The target is TagF, a gammaproteobacterial protein associated with the type VI secretion system. Its binding site combines helical residues (L52, D53, L56, T57, L123, L126, D127), strand residues (M80 to V83, Y89) and two loops (S58 to I60, S198 to Q201).

Target sequence: MNAELQTGLYGKLPAYGDFIFRNLNTSFITPWDEWLQHFISGSQEQMGDDWLDIYLTSPIWRFVLSPGVIDNNMWAGLMMPSVDRVGRYFPISIVKPVNSSITPVKFMLDHAHWFDAIETHCLSALDGSIDADILIAEVNNLELPVSENYQPTFNLGEMGPMLFGLNSTEDQMNVALPYILNAALTSSLSSFSLWQTSGSQLISPMLFTCQGLPPISGIASMLDGQWQQRDWKIPYNIQQGNL

The binder is a nanobody, numbered sequentially rather than by an antibody scheme. Its starting sequence: QVQLQESGGGLVQAGGSLRLSCAASERTVNYPIVGWFRQGPGKEREFAAAIIRLSSRTYYADSVKGRFTISRDNDKNTVYLQMNSLKPDDTAVYYCAATVRLGGLKISSPSSYSYWGQGTQVTVSS

Backbone model:
Amino acid sequence: MNAELQTGLYGKLPAYGDFIFRNLNTSFITPWDEWLQHFISGSQEQMGDDWLDIYLTSPIWRFVLSPGVIDNNMWAGLMMPSVDRVGRYFPISIVKPVNSSITPVKFMLDHAHWFDAIETHCLSALDGSIDADILIAEVNNLELPVSENYQPTFNLGEMGPMLFGLNSTEDQMNVALPYILNAALTSSLSSFSLWQTSGSQLISPMLFTCQGLPPISGIASMLDGQWQQRDWKIPYNIQQGNL
Amino acid sequence: QVQLQESGGGLVQAGGSLRLSCAASERTVNYPIVGWFRQGPGKEREFAAAIIRLSSRTYYADSVKGRFTISRDNDKNTVYLQMNSLKPDDTAVYYCAATVRLGGLKISSPSSYSYWGQGTQVTVSS
């Protein structure tokens, strides 16, 4: 495996007395840590005395960062609440750079099992079952086969009418949908991120998208689920099933 | 290795009260949530109450709100469940549970909890 494309980690784990990192350089860590510091301090400011209880039960967030959010690479991974050995709270992130020719939306759609596996290994590190070196070895042992149905052209990111070729002998809508979504996000947001959680005490399963990284004014909603209070838009609500 | 020990179960008449205790074998700084679950005859294990260690914030199942109170004594490393106005439907084995992990927790879900006691029987007669 090329060291440049390895899965890395950054943050705090209970077995360690200070920040740890593996397989990441400063070009990723610096902007990511800056955003995480605002994630922590901004949510603390908004929640006051309630912050710790909300943080301790907050979600695991899975994400894909399009090229241009951090650097020229696409990044994929997850973050979850964590703590160091001396009780200082800060998230742990497991992240992987992916070749910039990979379609961010397609990656998230296709690789749920990879996200599941890195989540499981990270939870084992949080409960002390494995250390950081075992964690990083296990997550770098995971397979990530990539299959793209379309290739980008010079028109990716442009506004205006778009078309997507189909193979009439196959299910056409579901094959093109990730690429339609990716083209729409690229033209409207430029560099974007896609985030997903299976939920927590305060947050139902959901996903969201935003330009760049989540805005600082809205970050606390990723912990407490007060989305509309912090100007998140909800264009559709889940319709209750037939009961 | 952490072990949880429940005590305080027994037989009580409807309308009566009972106090359950959950003691941990060792103090741990990483038990952010302690919960009580119960399993009635022929039923699945269900959530009753939980408390967050640092803030004393509490959570209750709808079926026990107003009747049950969860509390803690940090000096004794013990969590209590005060059960008032008991009904025959409260008859169950009550389990204490704890978690050492953060992230993605559903307080009412048994899968969120890493450690479990052996249970204590509560029987409410009519």

Nothing here is measured: all structures and binding outcomes are computed. Each trial mutates the parent, meaning the best design so far, and is compared with it.

Trial 1. Does V100→I/G103→E, in CDR3, outperform the parent in binding the target?

Prediction: No, it underperforms. In the parent, V100 rests against target D127, and G103 skims target L56, S58, I60 and P81. The variant has no reliable pose. A charged glutamate may fit poorly in that largely nonpolar spot, but the two mutations are not separated.

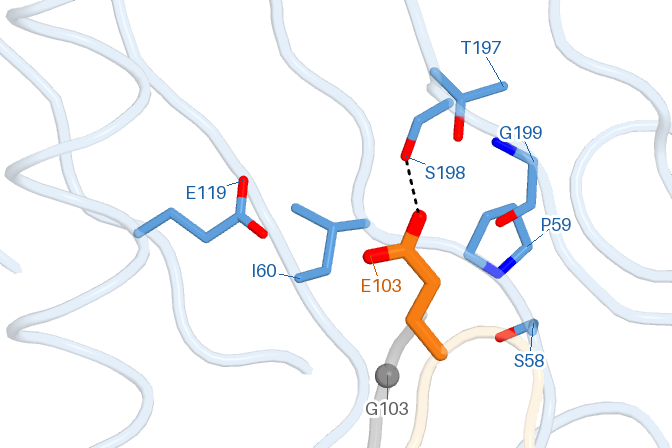
G103→E near target S58, P59 and I60, with the old side chain gray, the new one orange and target residues blue. Throughout, dashed lines are the polar contacts of just the one model drawn; the text goes by what most predictions agree on, which may be fewer bonds.

Trial 2. Suppose G104→W is introduced into CDR3. What happens to binding?

Prediction: It probably weakens. G104 forms a backbone-to-backbone hydrogen bond with target S58, and with tryptophan the model cannot place the binder confidently. Such a close approach may leave little room for a side chain.

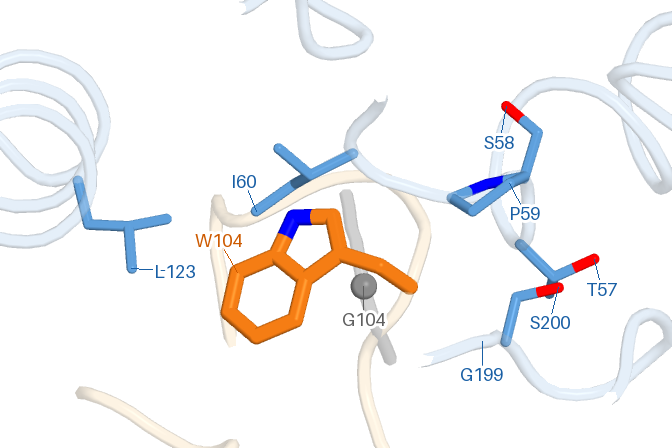
G104→W beside target T57 to I60, G199 and S200.

Trial 3. What is the binding verdict on V100→Y/K106→H, in CDR3?

Prediction: Indifferent, with no real change. Y100 takes over valine's contact with target D127, and H106 takes over lysine's with target S200. Both positions seem tolerant, and the parent stays.

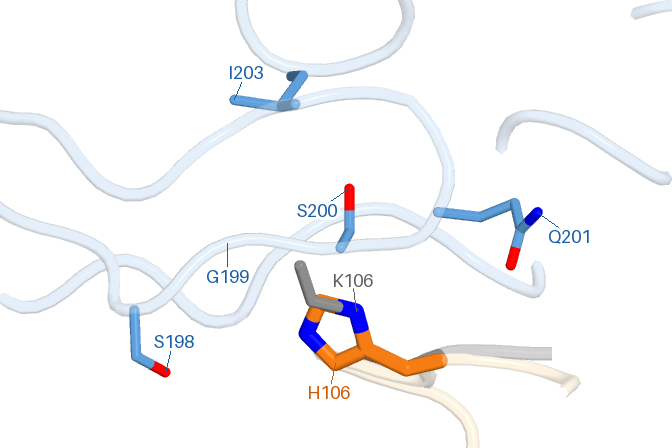
K106→H beside target S198 to Q201.

Trial 4. Would Y59→G/L105→P make binding worse or better?

Prediction: Worse. Y59, in CDR2, only grazes target Q201, while L105, in CDR3, hydrogen-bonds to it backbone to backbone. No dependable pose emerges. Proline restricts the backbone and lacks an amide hydrogen, which could upset this pairing, though losing the tyrosine may also matter.

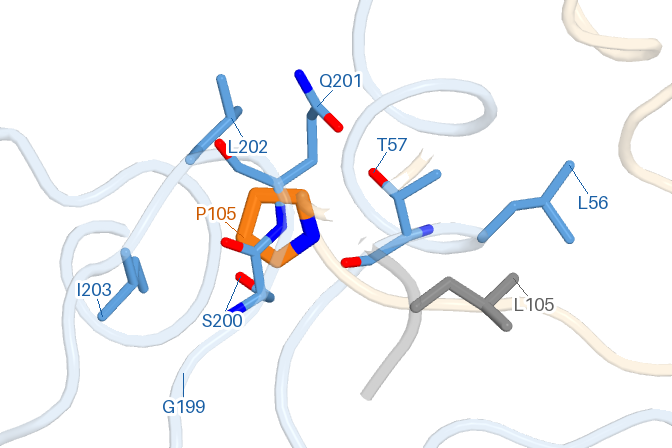
L105→P overlaid on the parent's pose, near target L56, T57 and G199 to I203.

Trial 5. Does S55→T, in CDR2, outperform the parent?

Prediction: Yes, it binds more strongly. Threonine keeps serine's hydrogen bond to target D53 and adds packing against target L52 and D53. Its extra methyl group probably fills space while the hydroxyl still serves the carboxylate. Binder K106 also gains contact with target G199. This variant becomes the parent.

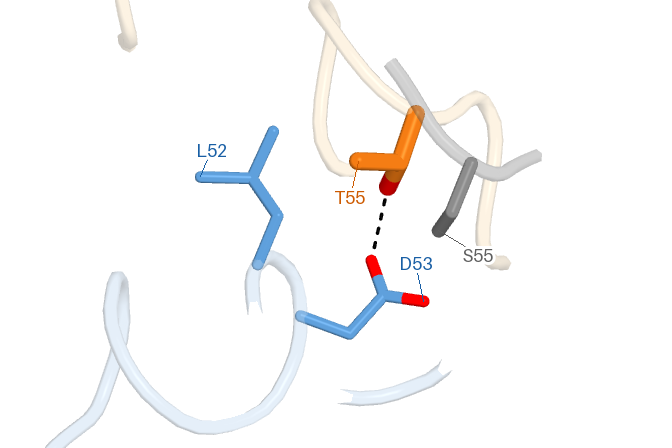
S55→T beside target L52 and D53.

Trial 6. Suppose Y31→K/L105→G is introduced. What happens to binding?

Prediction: It probably weakens. Y31, in CDR1, lies against target L56, V83 and Y89, and L105 pairs with the backbone of target Q201. The variant's pose is uncertain. Lysine brings charge to a hydrophobic patch and glycine may loosen CDR3, so either could be responsible.

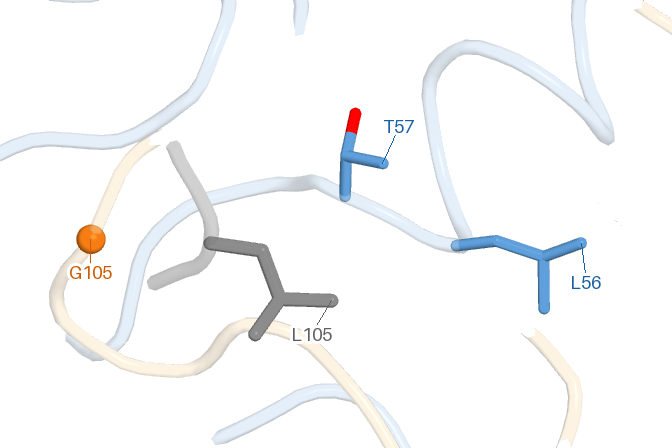
L105→G overlaid on the parent's pose, near target L56 and T57.

Trial 7. What is the verdict on L54→I/R57→S, in CDR2?

Prediction: Favorable, with stronger binding. L54 only brushes target L52 and Y89, whereas I54 settles against L52. R57 gives up salt bridges with target D50 and D53, and S57 hydrogen-bonds to D53 instead. Binder L102 and I107 gain contacts with target Y89 and T57, respectively. The salt bridges appear dispensable, although neither mutation can take sole credit. Both are carried forward.

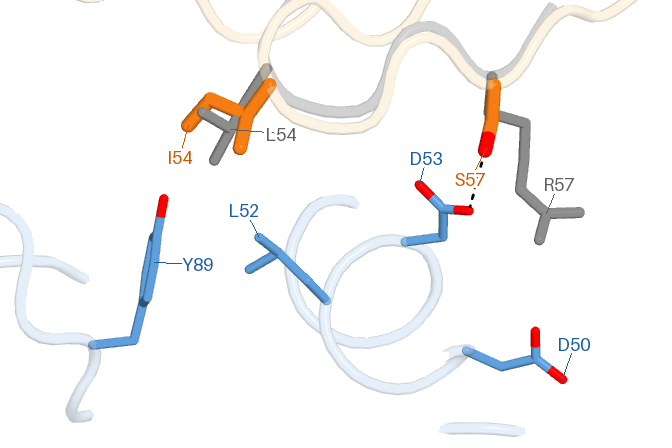
L54→I/R57→S among target D50, L52, D53 and Y89.

Trial 8. Would P32→I, in CDR1, make binding worse or better?

Prediction: Better. Neither residue holds a steady target contact in this comparison, so direct contacts do not explain the gain. Binder G104 adds a backbone hydrogen bond with target T57, while binder L102 loses touch with target V83. Replacing proline may let the loops settle differently. I32 joins the parent.

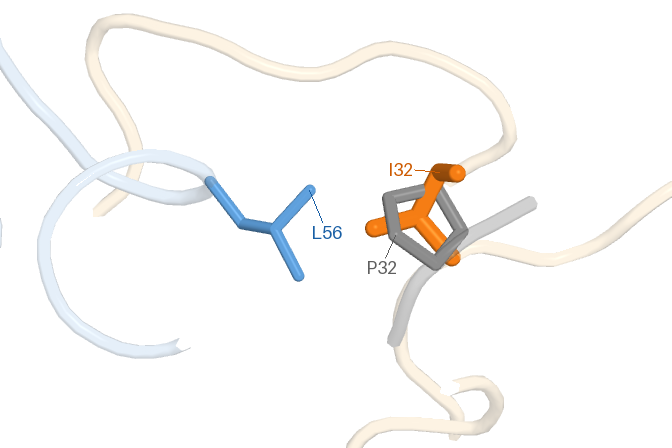
P32→I near target L56.

Trial 9. Does V100→T/R101→L, in CDR3, outperform the parent?

Prediction: No, it underperforms. T100 hydrogen-bonds to target D127, which valine simply touches. R101 lies against target L123, whereas L101 meets L126 and D127. Binder G104 loses its backbone bond with target T57. The new hydrogen bond apparently cannot offset the other changes.

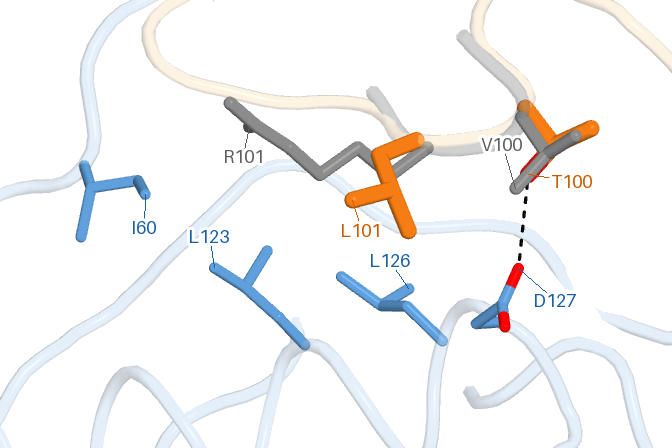
V100→T/R101→L near target I60, L123, L126 and D127.

Trial 10. Suppose L102→V/G104→L is introduced into CDR3. What happens to binding?

Prediction: It probably weakens a great deal. V102 keeps leucine's contacts with target L56, P81 and S82 and adds V83. L104, however, loses glycine's backbone bonds with target T57 and S58 and only skims S58 and I60. Binder L105 also loses its hold on T57, though binder R101 gains contact with target D127. Together with the tryptophan result, this suggests that bulk at 104 is the problem.

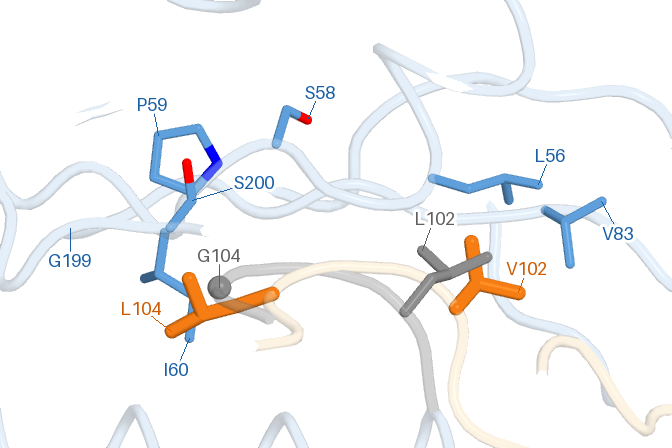
L102→V/G104→L near target L56, S58 to I60 and V83.

Trial 11. What is the verdict on R101→L alone?

Prediction: Unfavorable, with much weaker binding. Position 101 moves from target L123 to P81. Its neighbor L102 loses target L56, P81 and S82, gaining only T57. The two leucines may be competing for one patch.

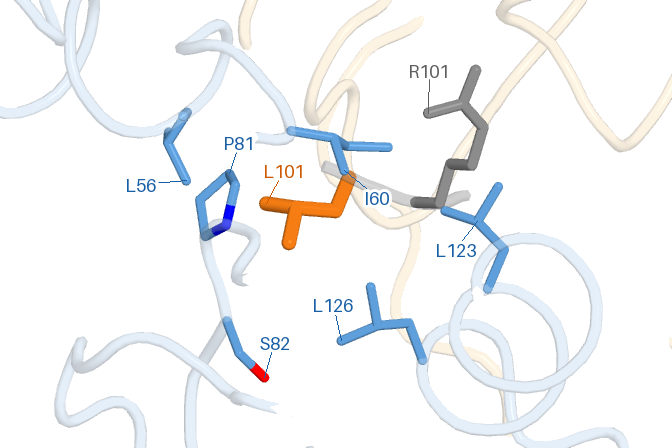
R101→L near target L56, P81, S82 and L123.

Trial 12. Would S56→D/R101→L make binding worse or better?

Prediction: Much worse. Position 56, in CDR2, has no lasting target contact as serine or aspartate. L101 keeps arginine's contact with target L123, but the backbone bonds from binder G103 to target L56, and from binder G104 and L105 to target T57, disappear. R101→L is already very costly alone, so the aspartate need not be to blame.

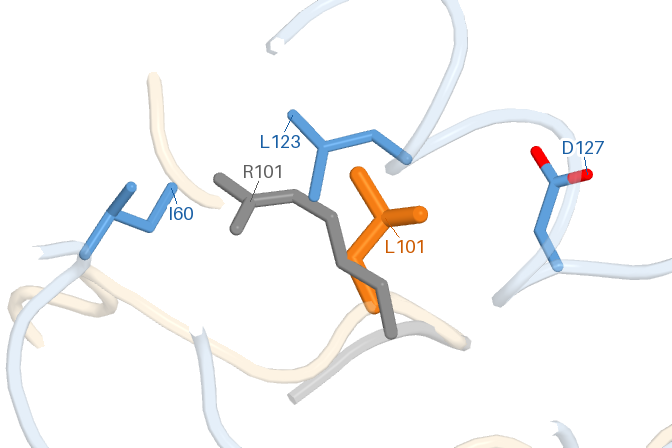
R101→L near target I60, L123 and D127.

Trial 13. Does L102→A, in CDR3, outperform the parent?

Prediction: No, it underperforms. Leucine covers target L56, P81 and S82, while alanine reaches only L56. Binder G104 also loses its backbone bond with target T57. The short side chain probably leaves this mostly nonpolar patch underfilled.

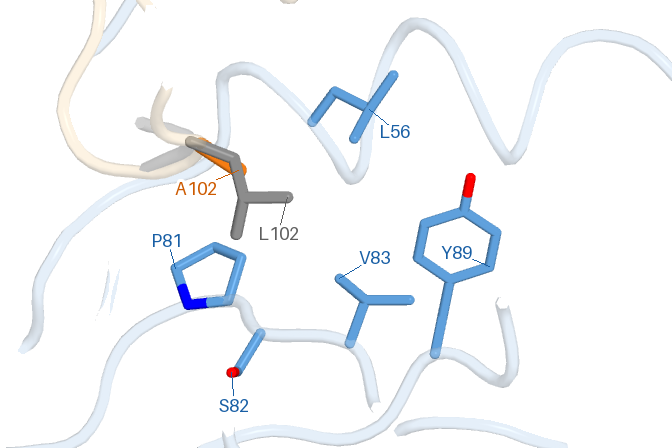
L102→A near target L56, P81, S82, V83 and Y89.

Trial 14. Suppose I33→L is introduced into CDR1. What happens to binding?

Prediction: Probably little changes. I33 just grazes target T57, and L33 has no steady target contact, so little seems to be at stake. The parent stays.

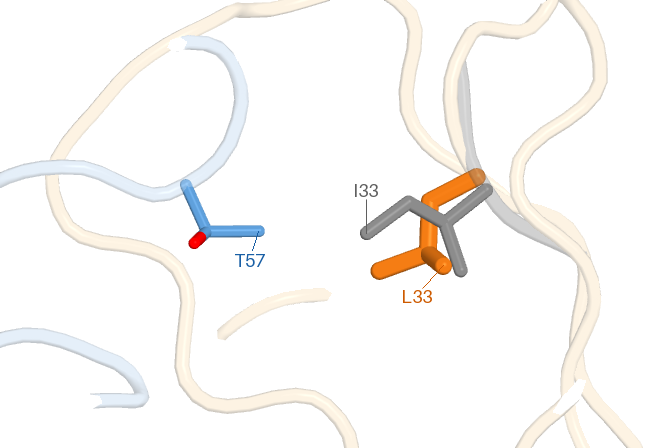
I33→L near target T57.

Trial 15. What is the verdict on R101→L/L102→A together?

Prediction: Favorable, with stronger binding, although each mutation is harmful alone. Position 101 leaves target L123, and its leucine covers L56, P81, S82 and V83, taking over the patch from L102. A102 only lightly touches target L56, P81, L123 and L126. Alanine probably makes room for its neighbor, which would explain why L101 fares poorly whenever L102 remains. The backbone bonds lost in trial 12 are lost here too, so they appear expendable. Both mutations are kept.

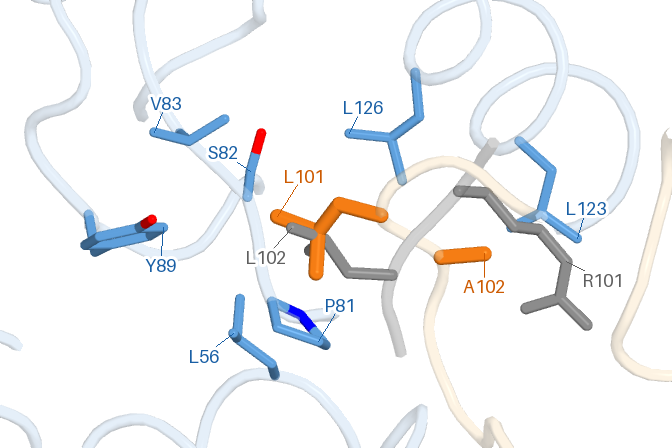
R101→L/L102→A among target L56, P81 to V83, Y89, L123 and L126.

The best design overall carries P32→I/L54→I/S55→T/R57→S/R101→L/L102→A. It has a confidently modelled interface and is predicted to bind far better than the starting nanobody.

Final sequence: QVQLQESGGGLVQAGGSLRLSCAASERTVNYIIVGWFRQGPGKEREFAAAIIRITSSTYYADSVKGRFTISRDNDKNTVYLQMNSLKPDDTAVYYCAATVLAGGLKISSPSSYSYWGQGTQVTVSS

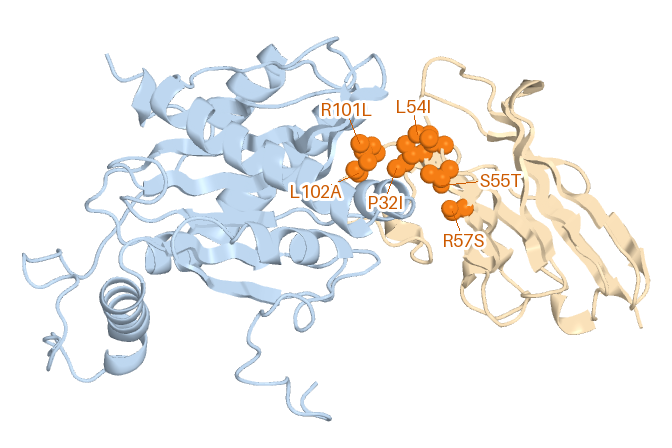
The final complex, with the target pale blue, the binder pale orange and side chains that differ from the start as orange spheres.

Against TagF, the predictions favor one leucine on the patch formed by target L56, P81, S82 and V83, best supplied by binder position 101 with alanine at 102. They disfavor leucine at both positions, or shrinking 102 with nothing to replace it. At target L52 and D53, they favor small hydroxyl side chains, binder T55 and S57, in the company of I52 and I54. They also favor isoleucine over proline at binder position 32, which touches target L56 in the final model.

Further along CDR3, the modelled interface rests on backbone hydrogen bonds from binder G104 to target S58, and from binder L105 and I107 to target Q201. Bulk at 104 is best avoided. Keeping binder Y31, Y59, G103 and L105 is prudent, though their replacements are tested only in pairs. Binder positions 33, 100 and 106 appear to allow some variation.